The site on CP97, a Pseudomonas protein, posed a problem of mixed chemistry. Aromatic rings and exposed backbone lay among lysines, arginines and carboxylates, so a binder had to cover greasy surface without stranding the charges beside it. The starting design was a helical minibinder of 89 residues.

Target: MNIDDDIYVPRLLAEGHLPEGRTLRDYFIAHAPAEPQGWFQPRMPEEPLKKFGGDNGVEYSTFREAKEAGSNSFTQLNVEETENWKREFDKQRYVQWPLAWADAILEARRAATAGKKTPT

Starting design: SEEEDLRELKRLLDEIIAIASKFADEEDMEDIEDLASFLLKDQDESYIYVIFDIVRDSMGFDVGRAIRERVKSLKRQALAVVRRLKRRR

A model of the two together, with the target as the first chain:
Amino acid sequence: MNIDDDIYVPRLLAEGHLPEGRTLRDYFIAHAPAEPQGWFQPRMPEEPLKKFGGDNGVEYSTFREAKEAGSNSFTQLNVEETENWKREFDKQRYVQWPLAWADAILEARRAATAGKKTPT
Amino acid sequence: SEEEDLRELKRLLDEIIAIASKFADEEDMEDIEDLASFLLKDQDESYIYVIFDIVRDSMGFDVGRAIRERVKSLKRQALAVVRRLKRRR
């Protein structure tokens, strides 16, 4: 039985304790840093492409494209869609972070153990 | 007043340009400065969204939280000022 995968909270479990089976992964999730680190990218649907309206109703895919065509006006046509995506991205970065942190620690532990087994 | 709002918008744009200069390349800085000029002339919210998208993309996720939060705050303030200016017209 691998006790490292089954974390126990004996003193917490006297009355009204949490369900058994709490793992080292659950422990690391609970102790993740509050702020996601820069390396973490949340899983997200593909970011919507921006759409711009320029002069004479011509549409462009980027601002630079409109600028190079000499357009004197630029209106983003799908602002709500792109802003909703960015808002969801910011939320998911926070929500998914503790799971990613725990997985990174567990992987680092496995790598350190593997290195000790093959020192020669 | 309209003059006070335009001065505030200019101040907010000067600050975001200063922040962007630490991360954005020369082409992106030219785009940001052009968009800022358009925004001061034609108070259209689209210019704000484009400016701040360029800045966000230039910073990436390794930038400290304080800077990221300041940029978000500047965006909210710029939108509020432009919306006040549009209600005066």

Every structure and outcome here was a computed view of the interface, not a laboratory measurement.

## Trial 1: Asp28 and Asp53

Against the starting design, Asp28Ala/Asp53Val likely lost on predicted binding. Asp28, in helix 2, had formed a salt bridge with target Arg64, and Asp53, in helix 3, with target Lys50 and Lys86. Neither replacement kept a steady contact, and the binder shifted. Losing acids opposite basic residues was the plausible cost, though the two effects could not be separated.

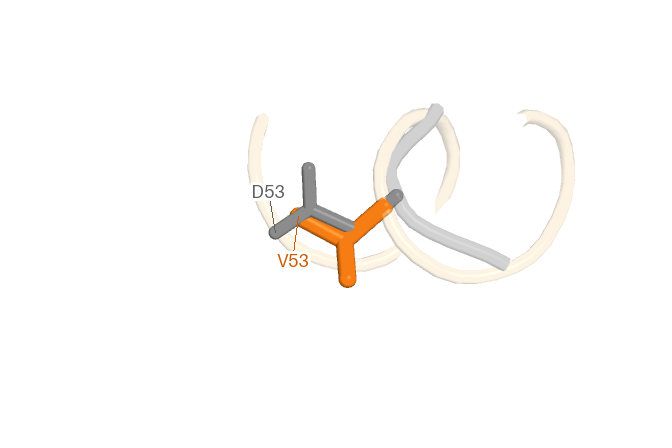
Asp53Val, with the old binder laid onto the new pose: old side chain gray, new orange, and no target residue (blue in other close-ups) near enough to draw. Throughout, dashed lines are the polar contacts of just the one model drawn; the text goes by what most predictions agree on, which may be fewer bonds.

## Trial 2: Asp44 and Arg56

Relative to the start, Asp44Glu/Arg56Leu made the predicted interaction stronger. Loop residue 44 only grazed target Thr75, now also brushing Phe74. In helix 3, Arg56 had lain against target Lys86 and paired with Asp90, whereas leucine made no steady contact. Removing a positive charge beside Lys86 may have helped, but neither mutation was isolated. This became the working design.

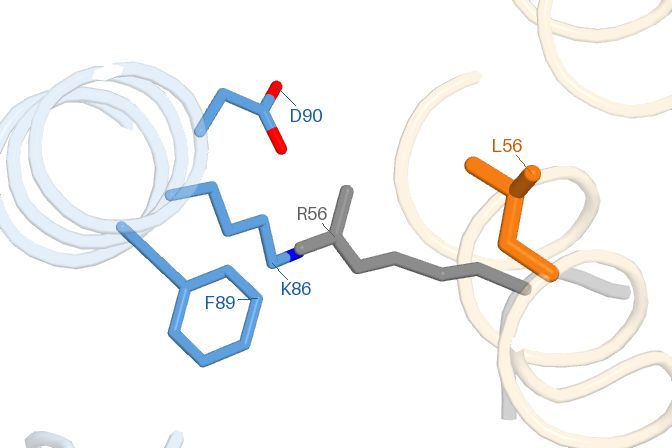
Arg56Leu with target Lys86, Phe89 and Asp90.

## Trial 3: Asp34 and Leu35

Upon Asp34Tyr/Leu35Asp, the complex was predicted to form far less readily, and no reliable pose emerged. In helix 2, Asp34 had touched target Phe63 and paired with Lys67, while Leu35 had nestled against target Phe63 and Phe74. Burying a carboxylate between phenyl rings is expensive, which made Asp35 the likelier culprit.

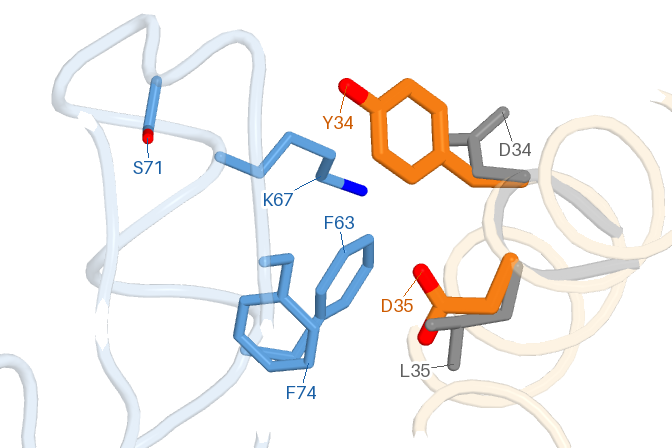
Asp34Tyr/Leu35Asp, laid onto the earlier pose, with target Phe63, Lys67, Ser71 and Phe74.

## Trial 4: Tyr49 and Asp53

For Tyr49Glu/Asp53Glu, the computation gave much weaker binding, with no trustworthy placement. In helix 3, Tyr49 had covered target Val79 and Glu83, and Asp53 had paired with target Lys50 and Lys86, already close to Glu83. The mutations probably traded a ring's packing for more acid crowded around that glutamate.

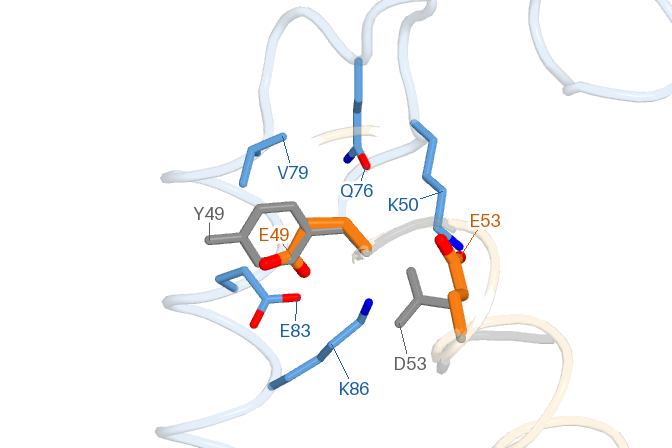
Tyr49Glu/Asp53Glu, laid onto the earlier pose, with target Lys50, Gln76, Val79, Glu83 and Lys86.

## Trial 5: Tyr47

Placed in the working design, Tyr47Gln seemed favorable to predicted binding. This helix 3 tyrosine had rested against target Phe74, whereas glutamine hydrogen-bonded to that residue's backbone. Binder Phe38 also settled against target Asn72 and Ser73. A slim amide apparently suited the loop better than a ring, satisfying its backbone and perhaps leaving room for Phe38. Gln47 was carried forward.

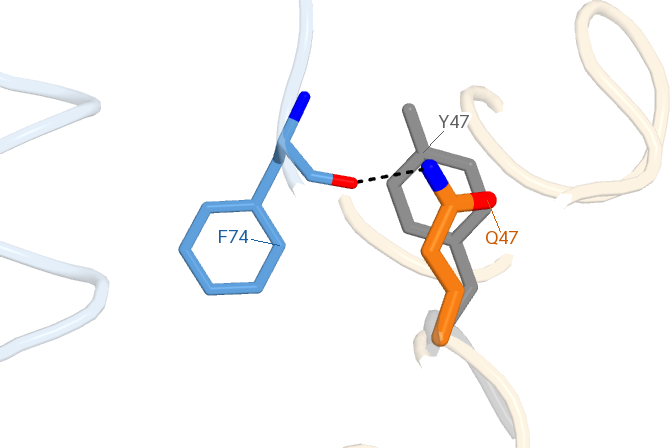
Tyr47Gln with target Phe74.

## Trial 6: Leu35

Against the working design, Leu35Phe likely lost on modelled binding. The ring still reached target Phe63 and Phe74 from helix 2, but binder Phe38 moved from target Asn72 and Ser73 to Phe74, and binder Asp28 lost its salt bridge to Arg64. The extra bulk seemed to unsettle its neighbors.

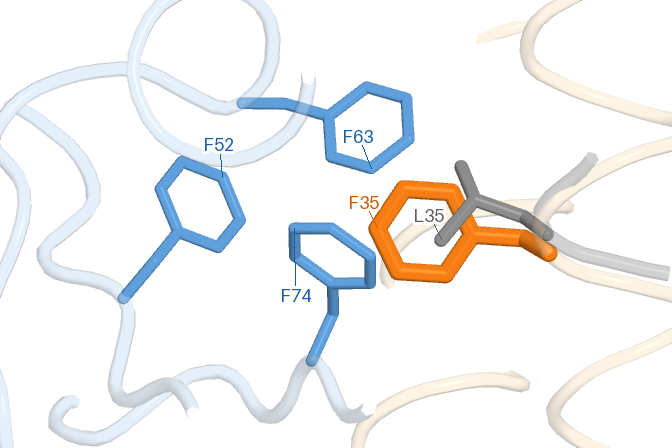
Leu35Phe with target Phe52, Phe63 and Phe74.

## Trial 7: Phe61

Relative to the working design, Phe61Glu weakened the predicted interaction. From the loop after helix 3, Phe61 had leaned on target Phe89 and Arg93. Glutamate held neither, and the salt bridge from binder Lys72 to target Asp90 also disappeared. Here the arginine evidently served better as a surface for a ring than as a charge partner.

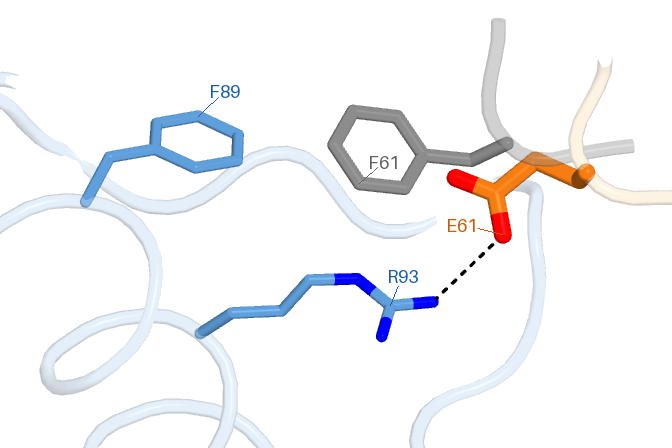
Phe61Glu with target Phe89 and Arg93.

## Trial 8: Asp34

With Asp34Ile, the complex was expected to form about as readily. Isoleucine kept this helix 2 position against target Phe63 and Lys67 but gave up the salt bridge to the lysine. That ion pair looked dispensable, perhaps because binder Asp31 also served Lys67. The mutation was not kept.

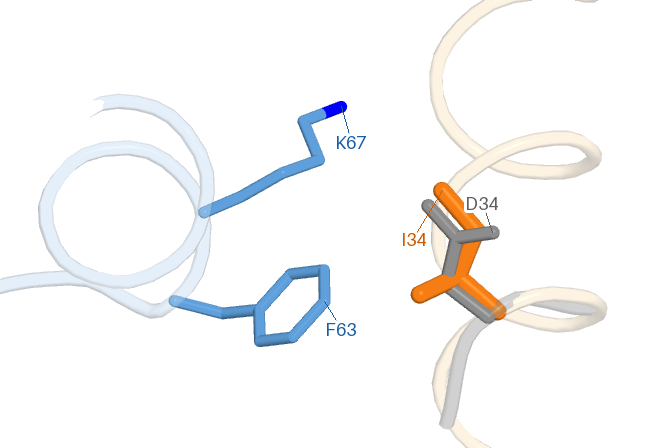
Asp34Ile with target Phe63 and Lys67.

## Trial 9: Gln47 and Phe61

Computed binding for Gln47Trp/Phe61Leu was far weaker. Tryptophan contacted target Phe63 and Phe74 but forfeited the backbone hydrogen bond, while binder Leu35 lost target Phe74 and binder Phe38 left Asn72 and Ser73. Leu61 still touched target Phe89 and Arg93. An intruding indole would explain the disruption, although losing the ring at 61 may have contributed.

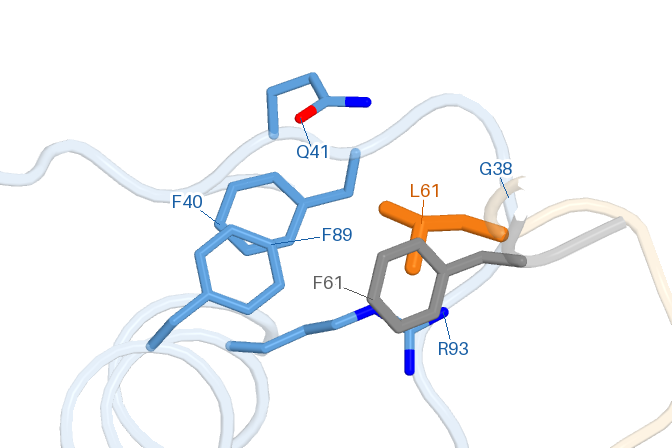
Phe61Leu with target Gly38, Phe40, Gln41, Phe89 and Arg93.

## Trial 10: Leu35 and Glu44

In the working design, Leu35Ile/Glu44Asp appeared inconsequential for predicted binding. Isoleucine retained target Phe63 but not Phe74, and in the loop aspartate hydrogen-bonded to target Thr75, which glutamate had simply rested against. Either both conservative changes were tolerated or they offset each other. Neither was retained.

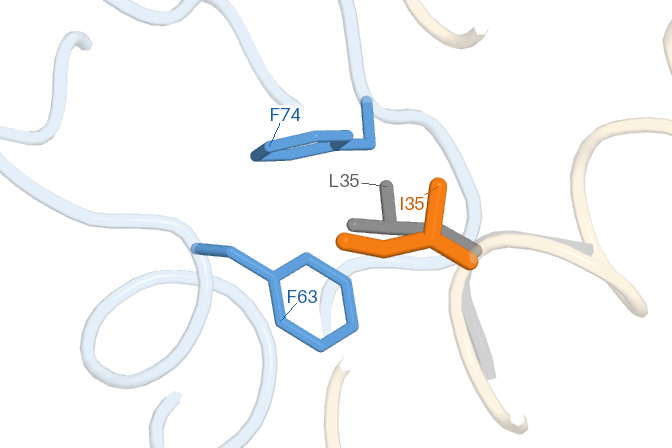
Leu35Ile with target Phe63 and Phe74.

## Trial 11: Glu44 and Gln47

Against the working design, Glu44Asp/Gln47Tyr likely came out behind in predicted binding. Asp44 again hydrogen-bonded to target Thr75, but tyrosine replaced the bond to the target Phe74 backbone with ring contact, and binder Phe38 lost target Ser73. Since this largely reversed trial 5, position 47 was the probable cause.

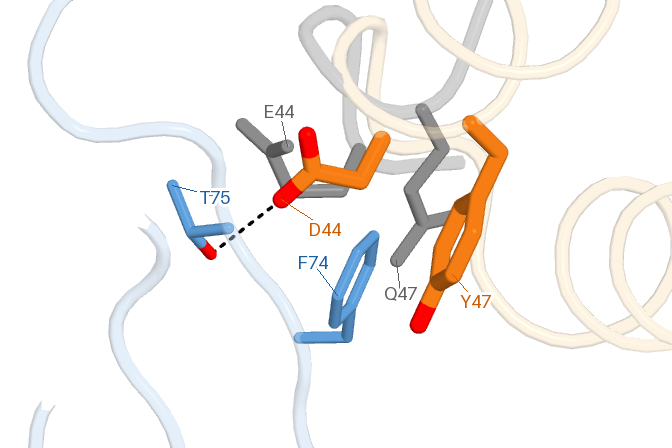
Glu44Asp/Gln47Tyr with target Phe74 and Thr75.

## Trial 12: Lys75

Lys75Tyr made the modelled interaction weaker than the working design's. In helix 4, a salt bridge to target Glu83 became a hydrogen bond. Binder Tyr49 gained contacts with target Gln76 and Thr82, but binder Val50 slipped off target Phe52. A neutral hydroxyl was presumably a poor substitute for a countercharge to Glu83.

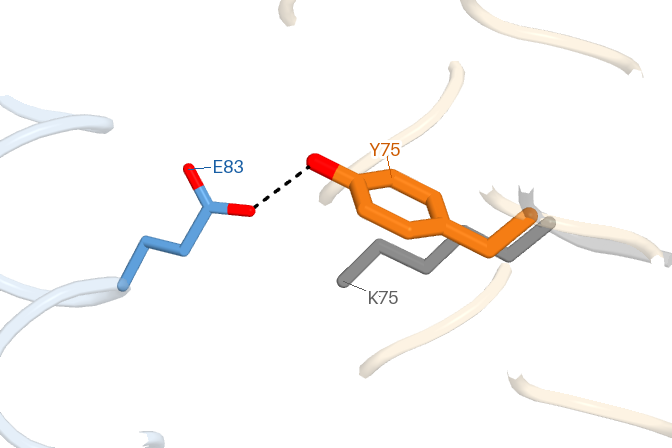
Lys75Tyr with target Glu83.

## Trial 13: Leu6 and Asp34

After Leu6Ile/Asp34Ser, the complex was predicted to form about as readily as before. Position 6, in helix 1, had no steady target contact either way. Serine still touched target Phe63 but released Lys67, again suggesting that position 34 did not need its charge. The working design stood.

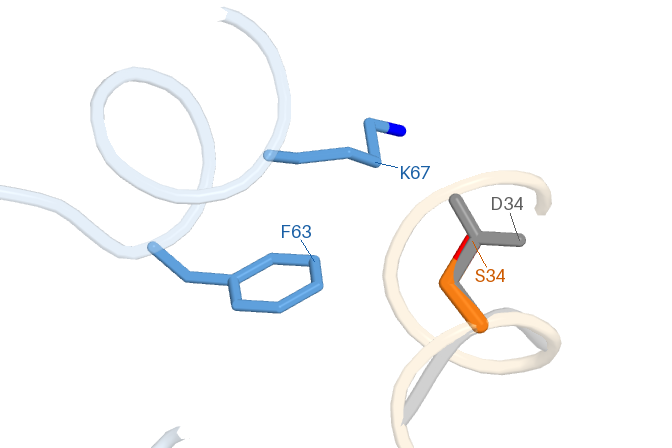
Asp34Ser with target Phe63 and Lys67.

## Trial 14: Glu44

For Glu44Lys, the computed result was weaker binding. Glutamate had rested on target Thr75, while lysine only skimmed Phe74 and Thr75. No salt bridge was at stake, so the contacts explained little; a broader electrostatic preference for an acid in this loop was possible.

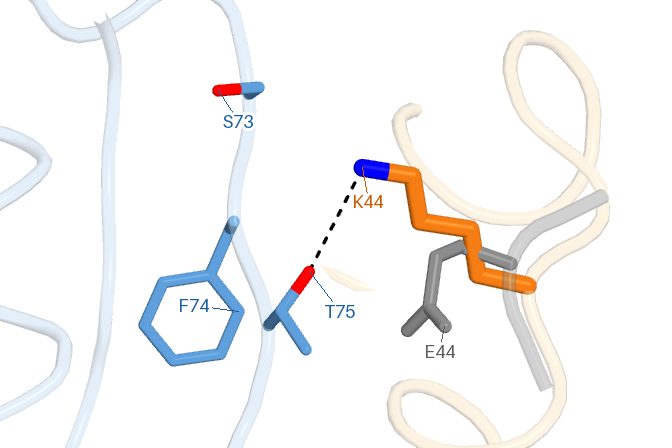
Glu44Lys with target Ser73, Phe74 and Thr75.

## Trial 15: Asp42 and Tyr49

Asp42Tyr/Tyr49Val seemed strongly unfavorable to predicted binding, leaving no dependable pose. Asp42, in helix 2, had hardly reached target Asn72, whereas Tyr49 had spanned target Val79 and Glu83. Valine was probably too short to cover that surface, though new bulk at 42 could also have interfered.

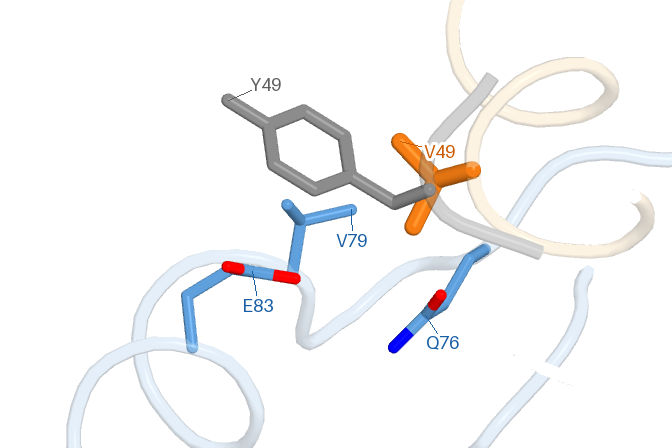
Tyr49Val with target Gln76, Val79 and Glu83.

## Trial 16: Leu35 and Gln47

Against the working design, Leu35Arg/Gln47Glu likely lost heavily on predicted binding, and the binder could not be placed with confidence. Leu35 had sat against target Phe63 and Phe74, and Gln47 had bonded to the Phe74 backbone. Both mutations brought charge to this aromatic patch, and glutamate lacked the amide's hydrogen-bond donor; either could have been responsible.

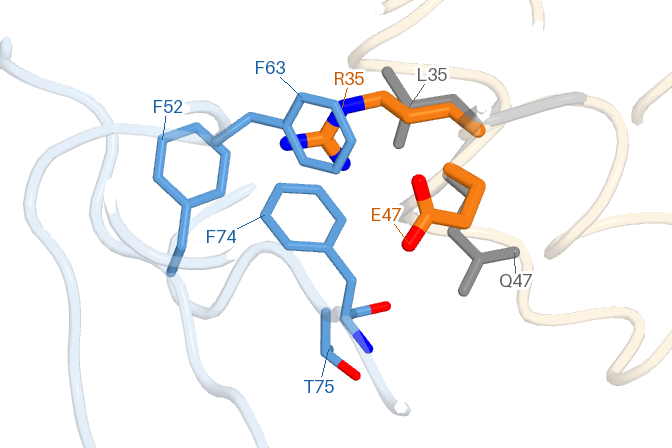
Leu35Arg/Gln47Glu, laid onto the earlier pose, with target Phe52, Phe63, Phe74 and Thr75.

## What the target wanted

The best design was that of trial 5, carrying Asp44Glu/Tyr47Gln/Arg56Leu. It was predicted to bind better than the start, with a confidently modelled interface.

Final design: SEEEDLRELKRLLDEIIAIASKFADEEDMEDIEDLASFLLKDQEESQIYVIFDIVLDSMGFDVGRAIRERVKSLKRQALAVVRRLKRRR

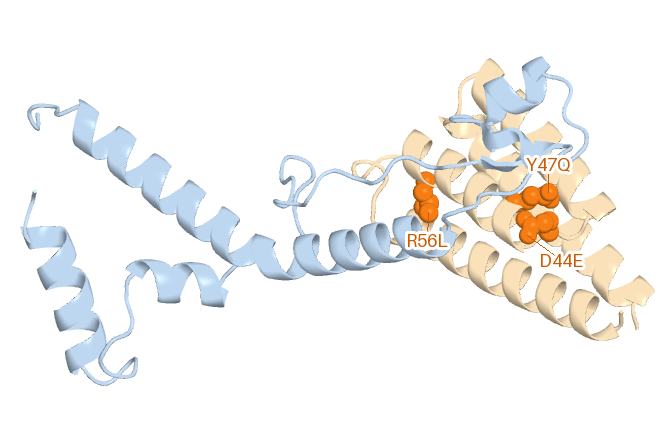
The final complex, target pale blue and binder pale orange, with side chains that differ from the start as orange spheres.

The predictions favored a hydrophobic center of moderate bulk, with binder Leu35, Phe38 and Val50 covering target Phe52, Phe63 and Phe74, and a neutral amide at binder position 47 bonding to the Phe74 backbone. On the flanks they favored rings: binder Tyr49 over target Val79 and Glu83, and binder Phe61 against target Phe89 and Arg93, although Tyr49 was never changed alone.

Around these, the favored design matched charges. Binder Glu27, Asp28 and Asp31 faced target Arg64, and binder Asp53 faced Lys50, while binder Lys72 and Lys75 answered target Asp90 and Glu83. Position 34 accepted isoleucine or serine, position 44 was best left acidic, and position 56 did not need its arginine.

The predictions argued against large rings at 35 or 47, glutamate at 61, lysine at 44 and tyrosine at 75. On the evidence of paired mutations only, they also disfavored charge at 35 or 47, giving up Tyr49, and stripping the acids from 28 and 53.